# Designing an antibody Fv against a Gp138 family spike protein

The target is a Gp138 family membrane-puncturing spike protein from Lactobacillaceae.

Target sequence (residues cited without a prefix): MPKKRKVAIDAKNKQTTFLKGVFSDYLKTIINCHMIGRIISYDRDSHRCDVQPLPLQSDGDKRATLTEVIMPASLYLNDKLTISVGSVVWVGFCDREMDNWNGKSNYTLATKRMHSLQDAVVEAVIES

Starting Fv (heavy chain H: and light chain L:, each numbered sequentially): VH: EVQLLESGGGLVQPGGSLRLSCAASGFTFSNYPMMWVRQAPGKGLEWVSSIMNDGDTIFYADTVKGRFTISRDNSKNTLYLQMNSLRAEDTAVYYCARLEITINEYREYWGQGTLVTVSS VL: QSALTQPASVSGSPGQSITISCTGTSSNIGKRNYVSWYQQHPGKAPKLMIYDKSYRASGVSNRFSGSKSGNTASLTISGLQAEDEADYYCSSGLQSLQGVFGTGTKVTVL

Predicted complex (target, then binder):
Amino acid sequence: MPKKRKVAIDAKNKQTTFLKGVFSDYLKTIINCHMIGRIISYDRDSHRCDVQPLPLQSDGDKRATLTEVIMPASLYLNDKLTISVGSVVWVGFCDREMDNWNGKSNYTLATKRMHSLQDAVVEAVIES
Amino acid sequence: EVQLLESGGGLVQPGGSLRLSCAASGFTFSNYPMMWVRQAPGKGLEWVSSIMNDGDTIFYADTVKGRFTISRDNSKNTLYLQMNSLRAEDTAVYYCARLEITINEYREYWGQGTLVTVSS
Amino acid sequence: QSALTQPASVSGSPGQSITISCTGTSSNIGKRNYVSWYQQHPGKAPKLMIYDKSYRASGVSNRFSGSKSGNTASLTISGLQAEDEADYYCSSGLQSLQGVFGTGTKVTVL
Repeated sequence: MPKKRKVAIDAKNKQTTFLKGVFSDYLKTIINCHMIGRIISYDRDSHRCDVQPLPLQSDGDKRATLTEVIMPASLYLNDKLTISVGSVVWVGFCDREMDNWNGKSNYTLATKRMHSLQDAVVEAVIES
Repeated sequence: EVQLLESGGGLVQPGGSLRLSCAASGFTFSNYPMMWVRQAPGKGLEWVSSIMNDGDTIFYADTVKGRFTISRDNSKNTLYLQMNSLRAEDTAVYYCARLEITINEYREYWGQGTLVTVSS
Repeated sequence: QSALTQPASVSGSPGQSITISCTGTSSNIGKRNYVSWYQQHPGKAPKLMIYDKSYRASGVSNRFSGSKSGNTASLTISGLQAEDEADYYCSSGLQSLQGVFGTGTKVTVL
């Protein structure tokens, strides 16, 4: 009768897997992709808004307000859509900083920011 | 039509408490931020407090922080102002107002006010 | 903090233009365009006339215009009429749910 081979789990493999898990979790906490939030102010001249994130921190405290979030033309020119202070929105964070962005032209990066809360755009209205 | 009716004003001694109510009708109350603004007799307007439509985001004027509490009950279409540790300078007509802040325009709708008198 | 500063009174004859100033700081009027103007007749609630420094509220005559420069906002009433006699207040920040009003200006039509 053929003997079943026991698979030995190397202690270094378990330690390496744990360390990769901790590092992966850390990366996920510092890379910002999207946030659901509530509009708390809107500037009609600049088309920028402040957004209060709806997810609380683990201790139950509110997250910091997202300031100067871009309201894109696809939303503020849509006359079939009501957007107001109090609306719930889906916020996206840009892969690269937008400090030198000025309209339609290419721009050079001013910083090394990536996936930052500072570089936010409203992508959709979830609740108007 | 939008209607806001303040109530709960009256005469109270310094150190006392009052609770003001603002009954809303003619609109979906839970969609709008609300505020309280007061006006002492013969004096100017003073913003007191504001509350977001969900009841979680709240702001107070420095003159009332720690003494006044704004709240809302969206199921009863009612805005409240709990006023504690009242002082003579809190004597005023208290207005509630609905804020309509859209990306296109800004509108306000005001009640007619309720008088609070703080006197010995 | 401190109320925005307005002159206590301004007067004019029918048909004239008057201007009411509203002076604040770089942290309120100087920071954003959330400047509003209100008209209040005796015994009545205030009525919003101008918002975002220069936008007229719905139904407000084009005789009312607003502007801002630095830390000072201005309301101009052209073609002054008897019904314009009222108290006028500026404010800053109510659209972000944190506000301050001006000290108020009584307009008298001579």

All structures and binding effects here are computed predictions, not measurements.

## Trial 1

What does H:I101K/L:N33R, in CDR-H3 and CDR-L1, do to the starting design?

Result: Predicted affinity falls sharply. Originally, H:I101 packs against V85 and forms a backbone hydrogen bond with it, while L:N33 hydrogen-bonds to D45. The variant cannot be placed on the target with confidence, so neither new positive charge can be singled out as the cause.

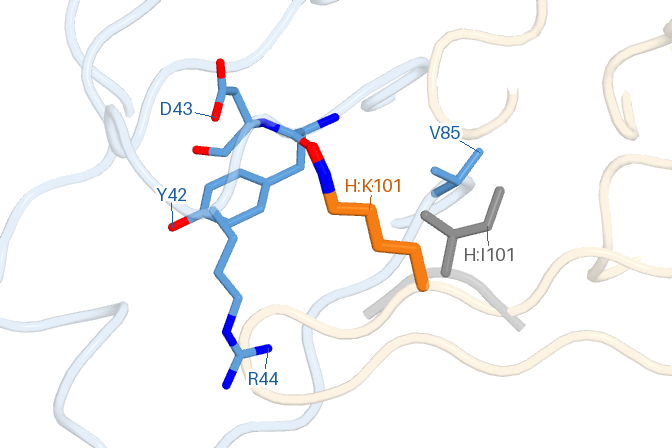
H:I101K near Y42, R44 and V85, with the old side chain gray, the new one orange and target residues blue. The close-ups each come from a single predicted structure, whose polar contacts are dashed; the text follows the consensus of the predictions, so the two can differ.

## Trial 2

How does H:M52L/H:N104R, in CDR-H2 and CDR-H3, fare?

Result: The pair is expected to enhance affinity and becomes the parent sequence. H:L52 keeps methionine's packing on R38 and V85 but loses I40. Where H:N104 only grazed R44 and Y76, the longer arginine hydrogen-bonds to the backbone of Y76 and N78 and rests against D79. That added reach plausibly helps, although the two changes are not separated here.

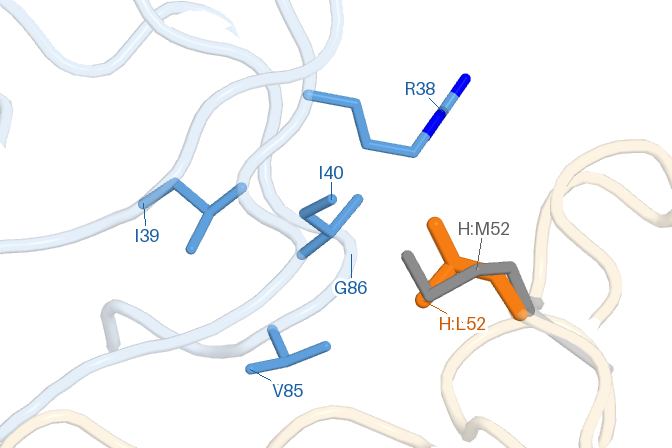
H:M52L beside R38, I40 and V85.

## Trial 3

What follows from H:L52Q/L:Y55V, in CDR-H2 and CDR-L2?

Result: Predicted affinity falls, so the parent sequence stays. Glutamine packs on I40 instead of R38 and V85, and L:V55 loses tyrosine's faint contact with D45. Elsewhere, H:P33 settles against V85, while H:D56 loses its backbone hydrogen bond to K62. A polar amide may suit the greasy surface around V85 less well than leucine does.

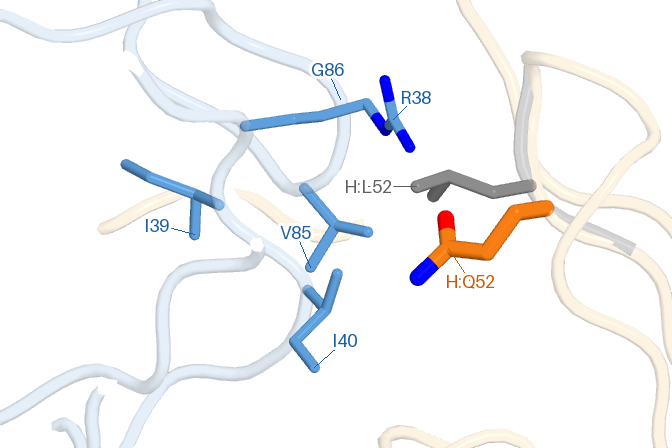
H:L52Q with R38, I40 and V85.

## Trial 4

How does L:D52N/L:S96H, in CDR-L2 and CDR-L3, affect binding?

Result: It is expected to reduce affinity and is set aside. Neutral L:N52 cannot keep aspartate's salt bridge with R44, while histidine turns serine's marginal contact with S41 into packing. R44 also changes hydrogen-bond partners, from the backbones of H:T102 and H:E105 to L:Y51 and the backbone of H:R104. The missing charge pair is a likely cost.

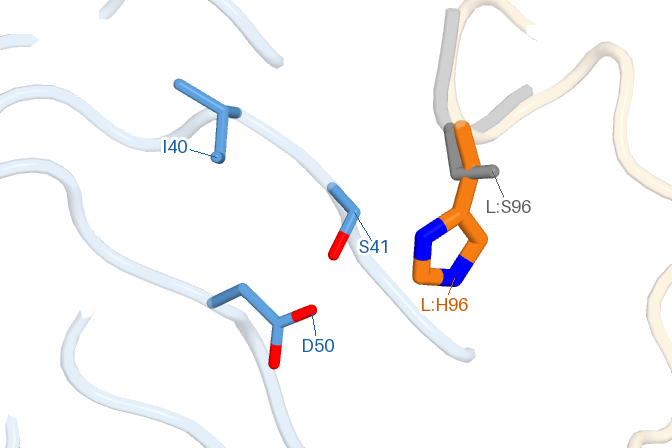
L:S96H near I40, S41 and D50.

## Trial 5

What happens with H:I101Y/L:L97W, which puts aromatic rings into both CDR3 loops?

Result: Predicted affinity drops, and the parent sequence is kept. H:Y101 retains the V85 contacts, packs on Y42 and hydrogen-bonds to its backbone. L:W97 reaches V85, whereas leucine only brushed I40. However, H:L52 leaves R38, and the backbone bonds from H:D56 to K62 and H:E105 to R44 disappear. The added bulk may unsettle neighboring contacts.

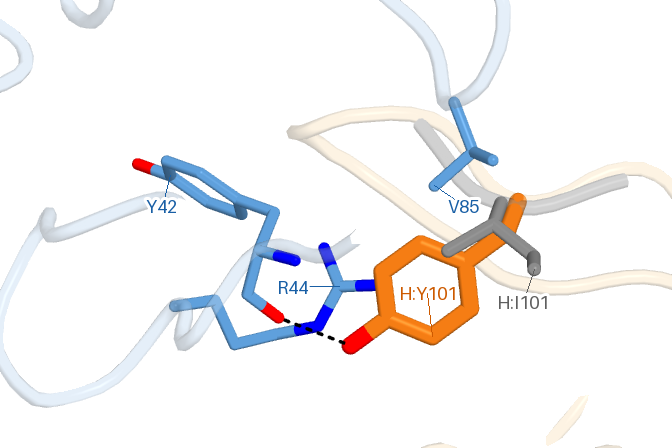
H:I101Y among Y42, R44 and V85.

## Trial 6

What does H:I101Q do by itself?

Result: This change is expected to reduce affinity and is not retained. Glutamine preserves both V85 contacts and adds hydrogen bonds to R44 and the Y42 backbone, while L:Y34 gains one to the D43 backbone. The contacts alone do not explain the decline. Possibly the new bonds fail to repay the cost of stripping water from a polar side chain.

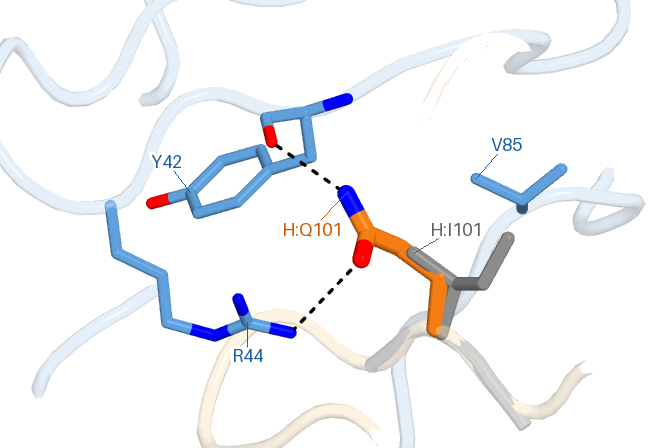
H:I101Q alongside Y42, R44 and V85.

## Trial 7

What is the effect of H:T102I/L:Y34V, in CDR-H3 and CDR-L1?

Result: Predicted affinity falls steeply, leaving the parent sequence in place. H:I102 keeps threonine's backbone bond to R44 but not its packing on S84. L:Y34 lay against Y42 and D43, which the much shorter valine does not reach. L:D52 gains packing on R44, but H:R104 loses its bond to the Y76 backbone. Either substitution could be costly, since both give up packing.

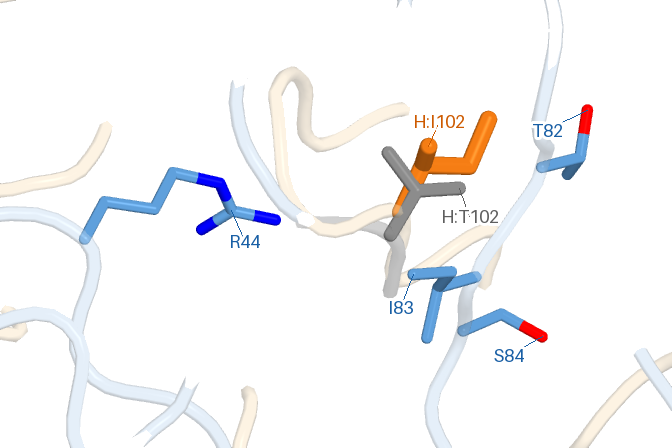
H:T102I next to R44, I83 and S84.

## Trial 8

How does H:I101W/L:N33K compare with the parent sequence?

Result: Predicted affinity is essentially unchanged, and the pair is not adopted. Tryptophan keeps the V85 contacts, spreads over S41 and Y42, and hydrogen-bonds to the Y42 backbone. Lysine trades asparagine's D45 bond for salt bridges with D43 and E68. Meanwhile, H:L52 loses R38 and H:D56 loses K62, so gains and losses may cancel. Evidently, this region can accommodate a large ring in some combinations.

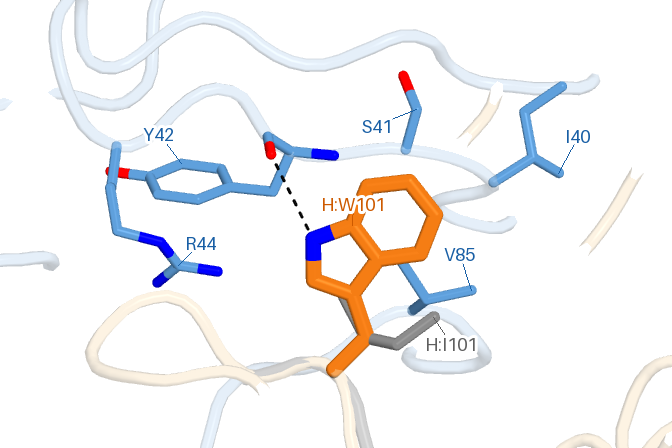
H:I101W with S41, Y42, R44 and V85.

## Trial 9

What comes of H:L52I/L:N33Y?

Result: A reduction in affinity is expected, so neither change is kept. Isoleucine still packs on V85 but exchanges R38 for I40, perhaps because it branches closer to the backbone than leucine. L:Y33 gives up the D45 hydrogen bond and finds no lasting partner. Either loss could contribute.

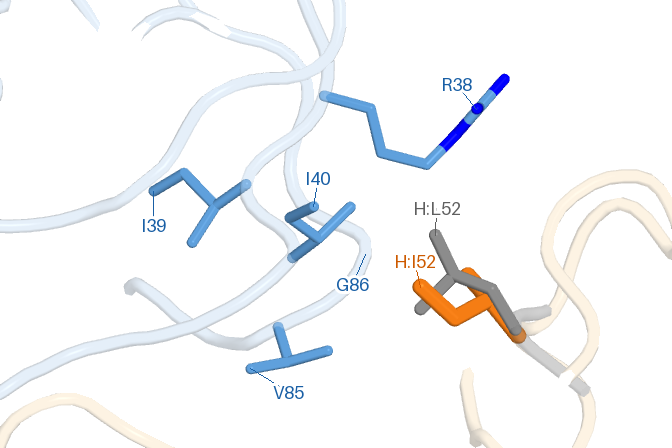
H:L52I near R38, I40 and V85.

## Trial 10

What happens when adjacent CDR-H3 residues change in H:I103V/H:R104Q?

Result: Predicted affinity holds about level, and the parent sequence remains. Valine preserves isoleucine's packing on Y42, Y76 and I83 and its backbone bond with I83, adding M71 packing and a backbone bond to R44. Glutamine loses arginine's hold on Y76, N78 and D79. A benefit at one position may be masking a loss at the other.

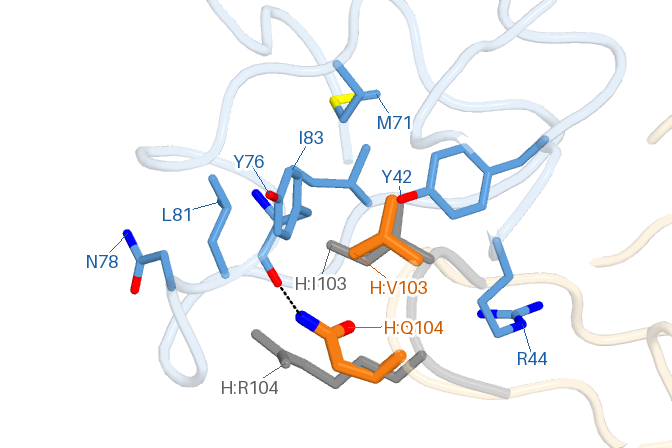
H:I103V/H:R104Q amid Y42, M71, Y76, N78 and I83.

## Trial 11

How does H:T102S/H:Y106K, also within CDR-H3, perform?

Result: Predicted affinity declines, and the pair is dropped. Serine keeps threonine's contacts with R44 and S84, and lysine, like tyrosine, hardly meets R44. Only the backbone bond from H:E105 to R44 is lost. The contacts explain little, though a positive charge near R44 or a looser loop could be responsible.

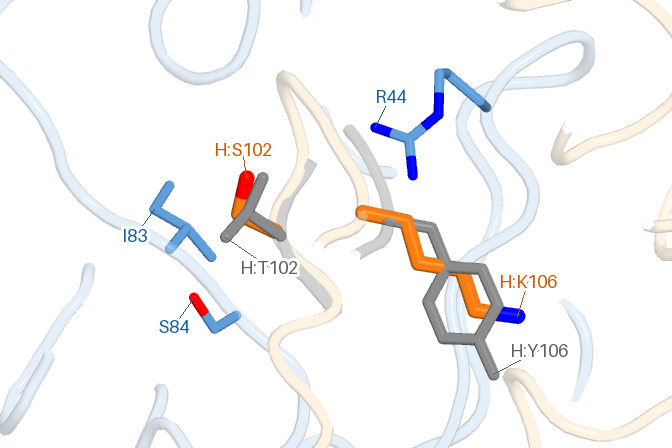
H:T102S/H:Y106K around R44, I83 and S84.

## Trial 12

What does H:L52G/H:Y106D do?

Result: It is expected to reduce affinity greatly, and the parent sequence stands. No reliable bound arrangement emerges. Glycine removes the side chain that packed on R38 and V85, and aspartate replaces a ring at the fringe of the interface. Lost packing or altered loop shape could matter, but there are no dependable contacts to judge by.

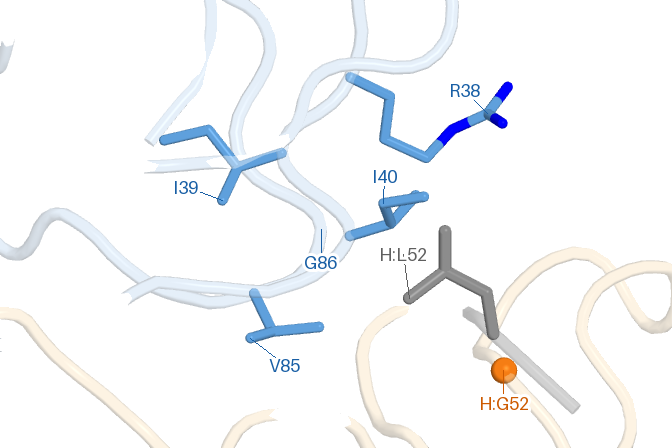
H:L52G beside R38, I40 and V85.

## Trial 13

What is the outcome of H:P33L/L:Y55R, in CDR-H1 and CDR-L2?

Result: Predicted affinity rises, making this the new parent sequence. H:L33 packs on V85, which proline scarcely reached. L:R55 replaces tyrosine's slight D45 contact with a salt bridge and also lies against R44. Both changes suit their partners, one hydrophobic and one acidic, so either may help. The gain comes despite H:L52 losing V85, H:D56 losing K62 and L:Y34 losing D43.

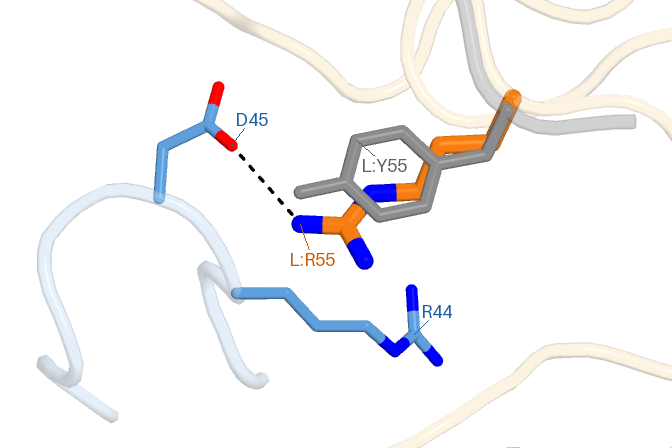
L:Y55R with R44 and D45.

## Trial 14

What does H:I103V do alone, with H:R104 in place?

Result: The change is expected to enhance affinity and joins the parent sequence. Valine makes the same contacts as isoleucine, packing on Y42, Y76 and I83 and pairing with the I83 backbone. The contacts therefore do not explain the gain, but a side chain one carbon smaller may fit this hydrophobic pocket with less strain. The result also suggests that H:R104Q offset a benefit in trial 10, although the background differs.

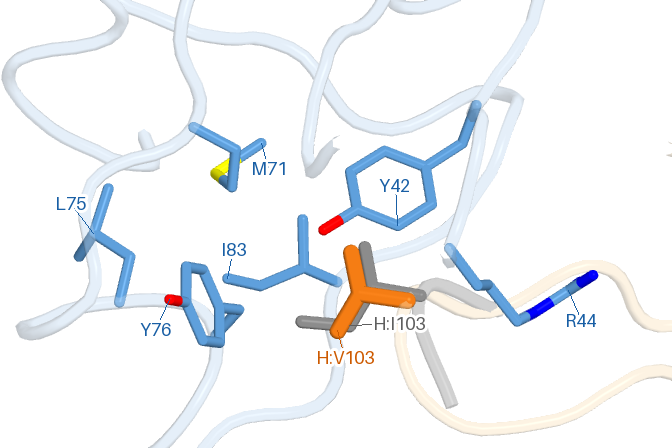
H:I103V surrounded by Y42, M71, Y76 and I83.

## Trial 15

How does H:Y106Q/L:Y51E, in CDR-H3 and the light-chain framework, fare?

Result: Predicted affinity goes down, and both tyrosines are retained. Each only skimmed R44, as H:Q106 still does, whereas L:E51 forms a salt bridge with it. Several nearby contacts appear, including a backbone bond from H:R104 to R44, but R44 loses its bonds to H:T102 and H:E105 and its packing with L:R55. The new acid may disrupt an already well-satisfied arginine, or the tyrosines may support the binder's own structure.

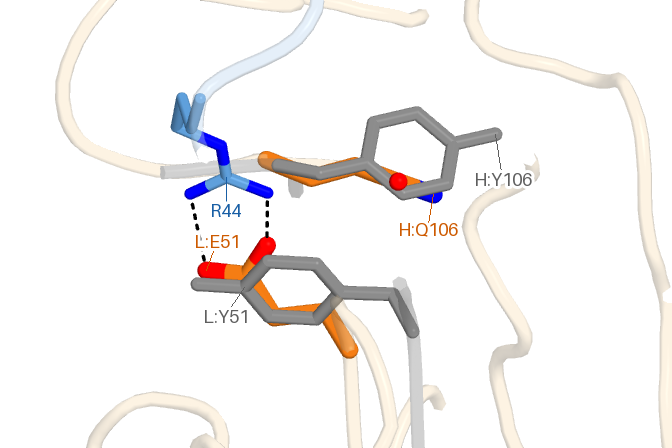
L:Y51E/H:Y106Q near R44.

## Trial 16

What results from H:N53L/L:D52E, in CDR-H2 and CDR-L2?

Result: A large fall in affinity is predicted, so the parent sequence is unchanged. Leucine packs on G86 as asparagine did, and glutamate keeps the R44 salt bridge while adding packing. Yet H:L52 and H:D54 both lose packing on R38, gaining contacts with I40 and K62 respectively, and L:Q95 loses its R44 hydrogen bond. The damage may be indirect, arising from shifts in neighboring residues.

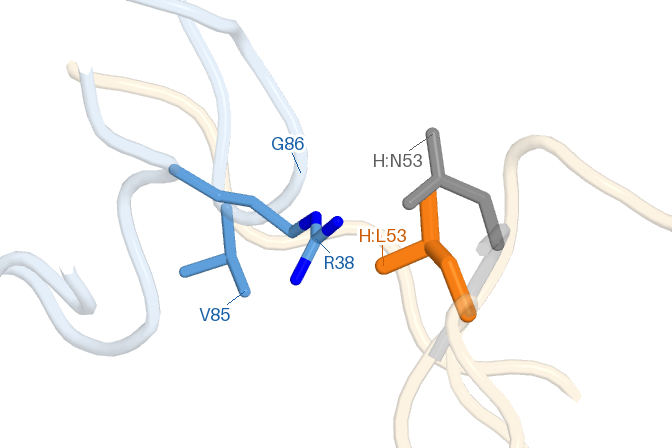
H:N53L by R38, V85 and G86.

## Trial 17

What does H:L33R/L:N33G, in the two CDR1 loops, do?

Result: It is expected to reduce affinity and is not carried forward. Arginine abandons leucine's packing on V85, and glycine has no side chain to bond with D45. Neither makes a stable target contact, and H:L52 shifts from R38 to I40. Losing both a hydrophobic contact and a polar one plausibly accounts for the decline.

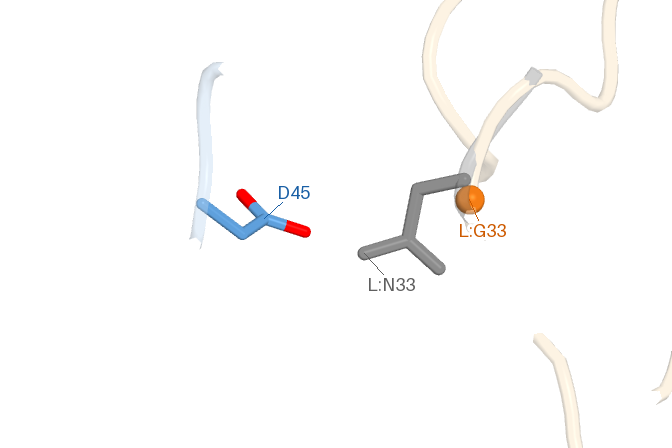
L:N33G opposite D45.

## What does this target want from a binder?

The best design comes from trial 14 and carries H:P33L/H:M52L/H:I103V/H:N104R/L:Y55R. Its predicted affinity is far above that of the starting design, and its interface is modelled with confidence.

Final sequence: VH: EVQLLESGGGLVQPGGSLRLSCAASGFTFSNYLMMWVRQAPGKGLEWVSSILNDGDTIFYADTVKGRFTISRDNSKNTLYLQMNSLRAEDTAVYYCARLEITVREYREYWGQGTLVTVSS VL: QSALTQPASVSGSPGQSITISCTGTSSNIGKRNYVSWYQQHPGKAPKLMIYDKSRRASGVSNRFSGSKSGNTASLTISGLQAEDEADYYCSSGLQSLQGVFGTGTKVTVL

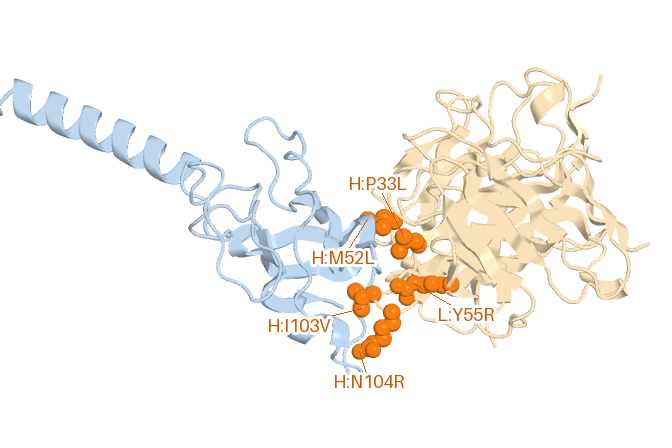
The final complex, with the target pale blue, the binder pale orange and side chains that differ from the start as orange spheres.

The predictions favor a CDR-H3 that pairs its backbone with I83 and V85, supported by hydrophobic side chains. These are isoleucine at H:101 and leucine at H:33 against V85, and a compact valine at H:103 among Y42, Y76 and I83. Threonine at H:102 covers S84, while a long arginine at H:104 reaches the backbone of Y76, L77 and N78. In CDR-H2, leucine at H:52 and aspartate at H:54 engage R38.

On the light chain, the predictions favor complementary charges: aspartate at L:52 for R44, arginine at L:55 for D45, and arginine at L:32 for D50 and E68. L:Y34 supplies a ring against Y42, and the amides of L:N33 and L:Q95 hydrogen-bond to D45 and R44.

They disfavor glutamine at H:101 and combinations that shorten L:Y34, replace H:Y106, pull H:L52 off R38 without compensation, or rearrange the partners of R44. Most of these lessons come from paired changes, so individual blame remains uncertain. An extra hydrogen bond or salt bridge does not by itself raise predicted affinity, and fit with the surrounding contacts appears to matter more.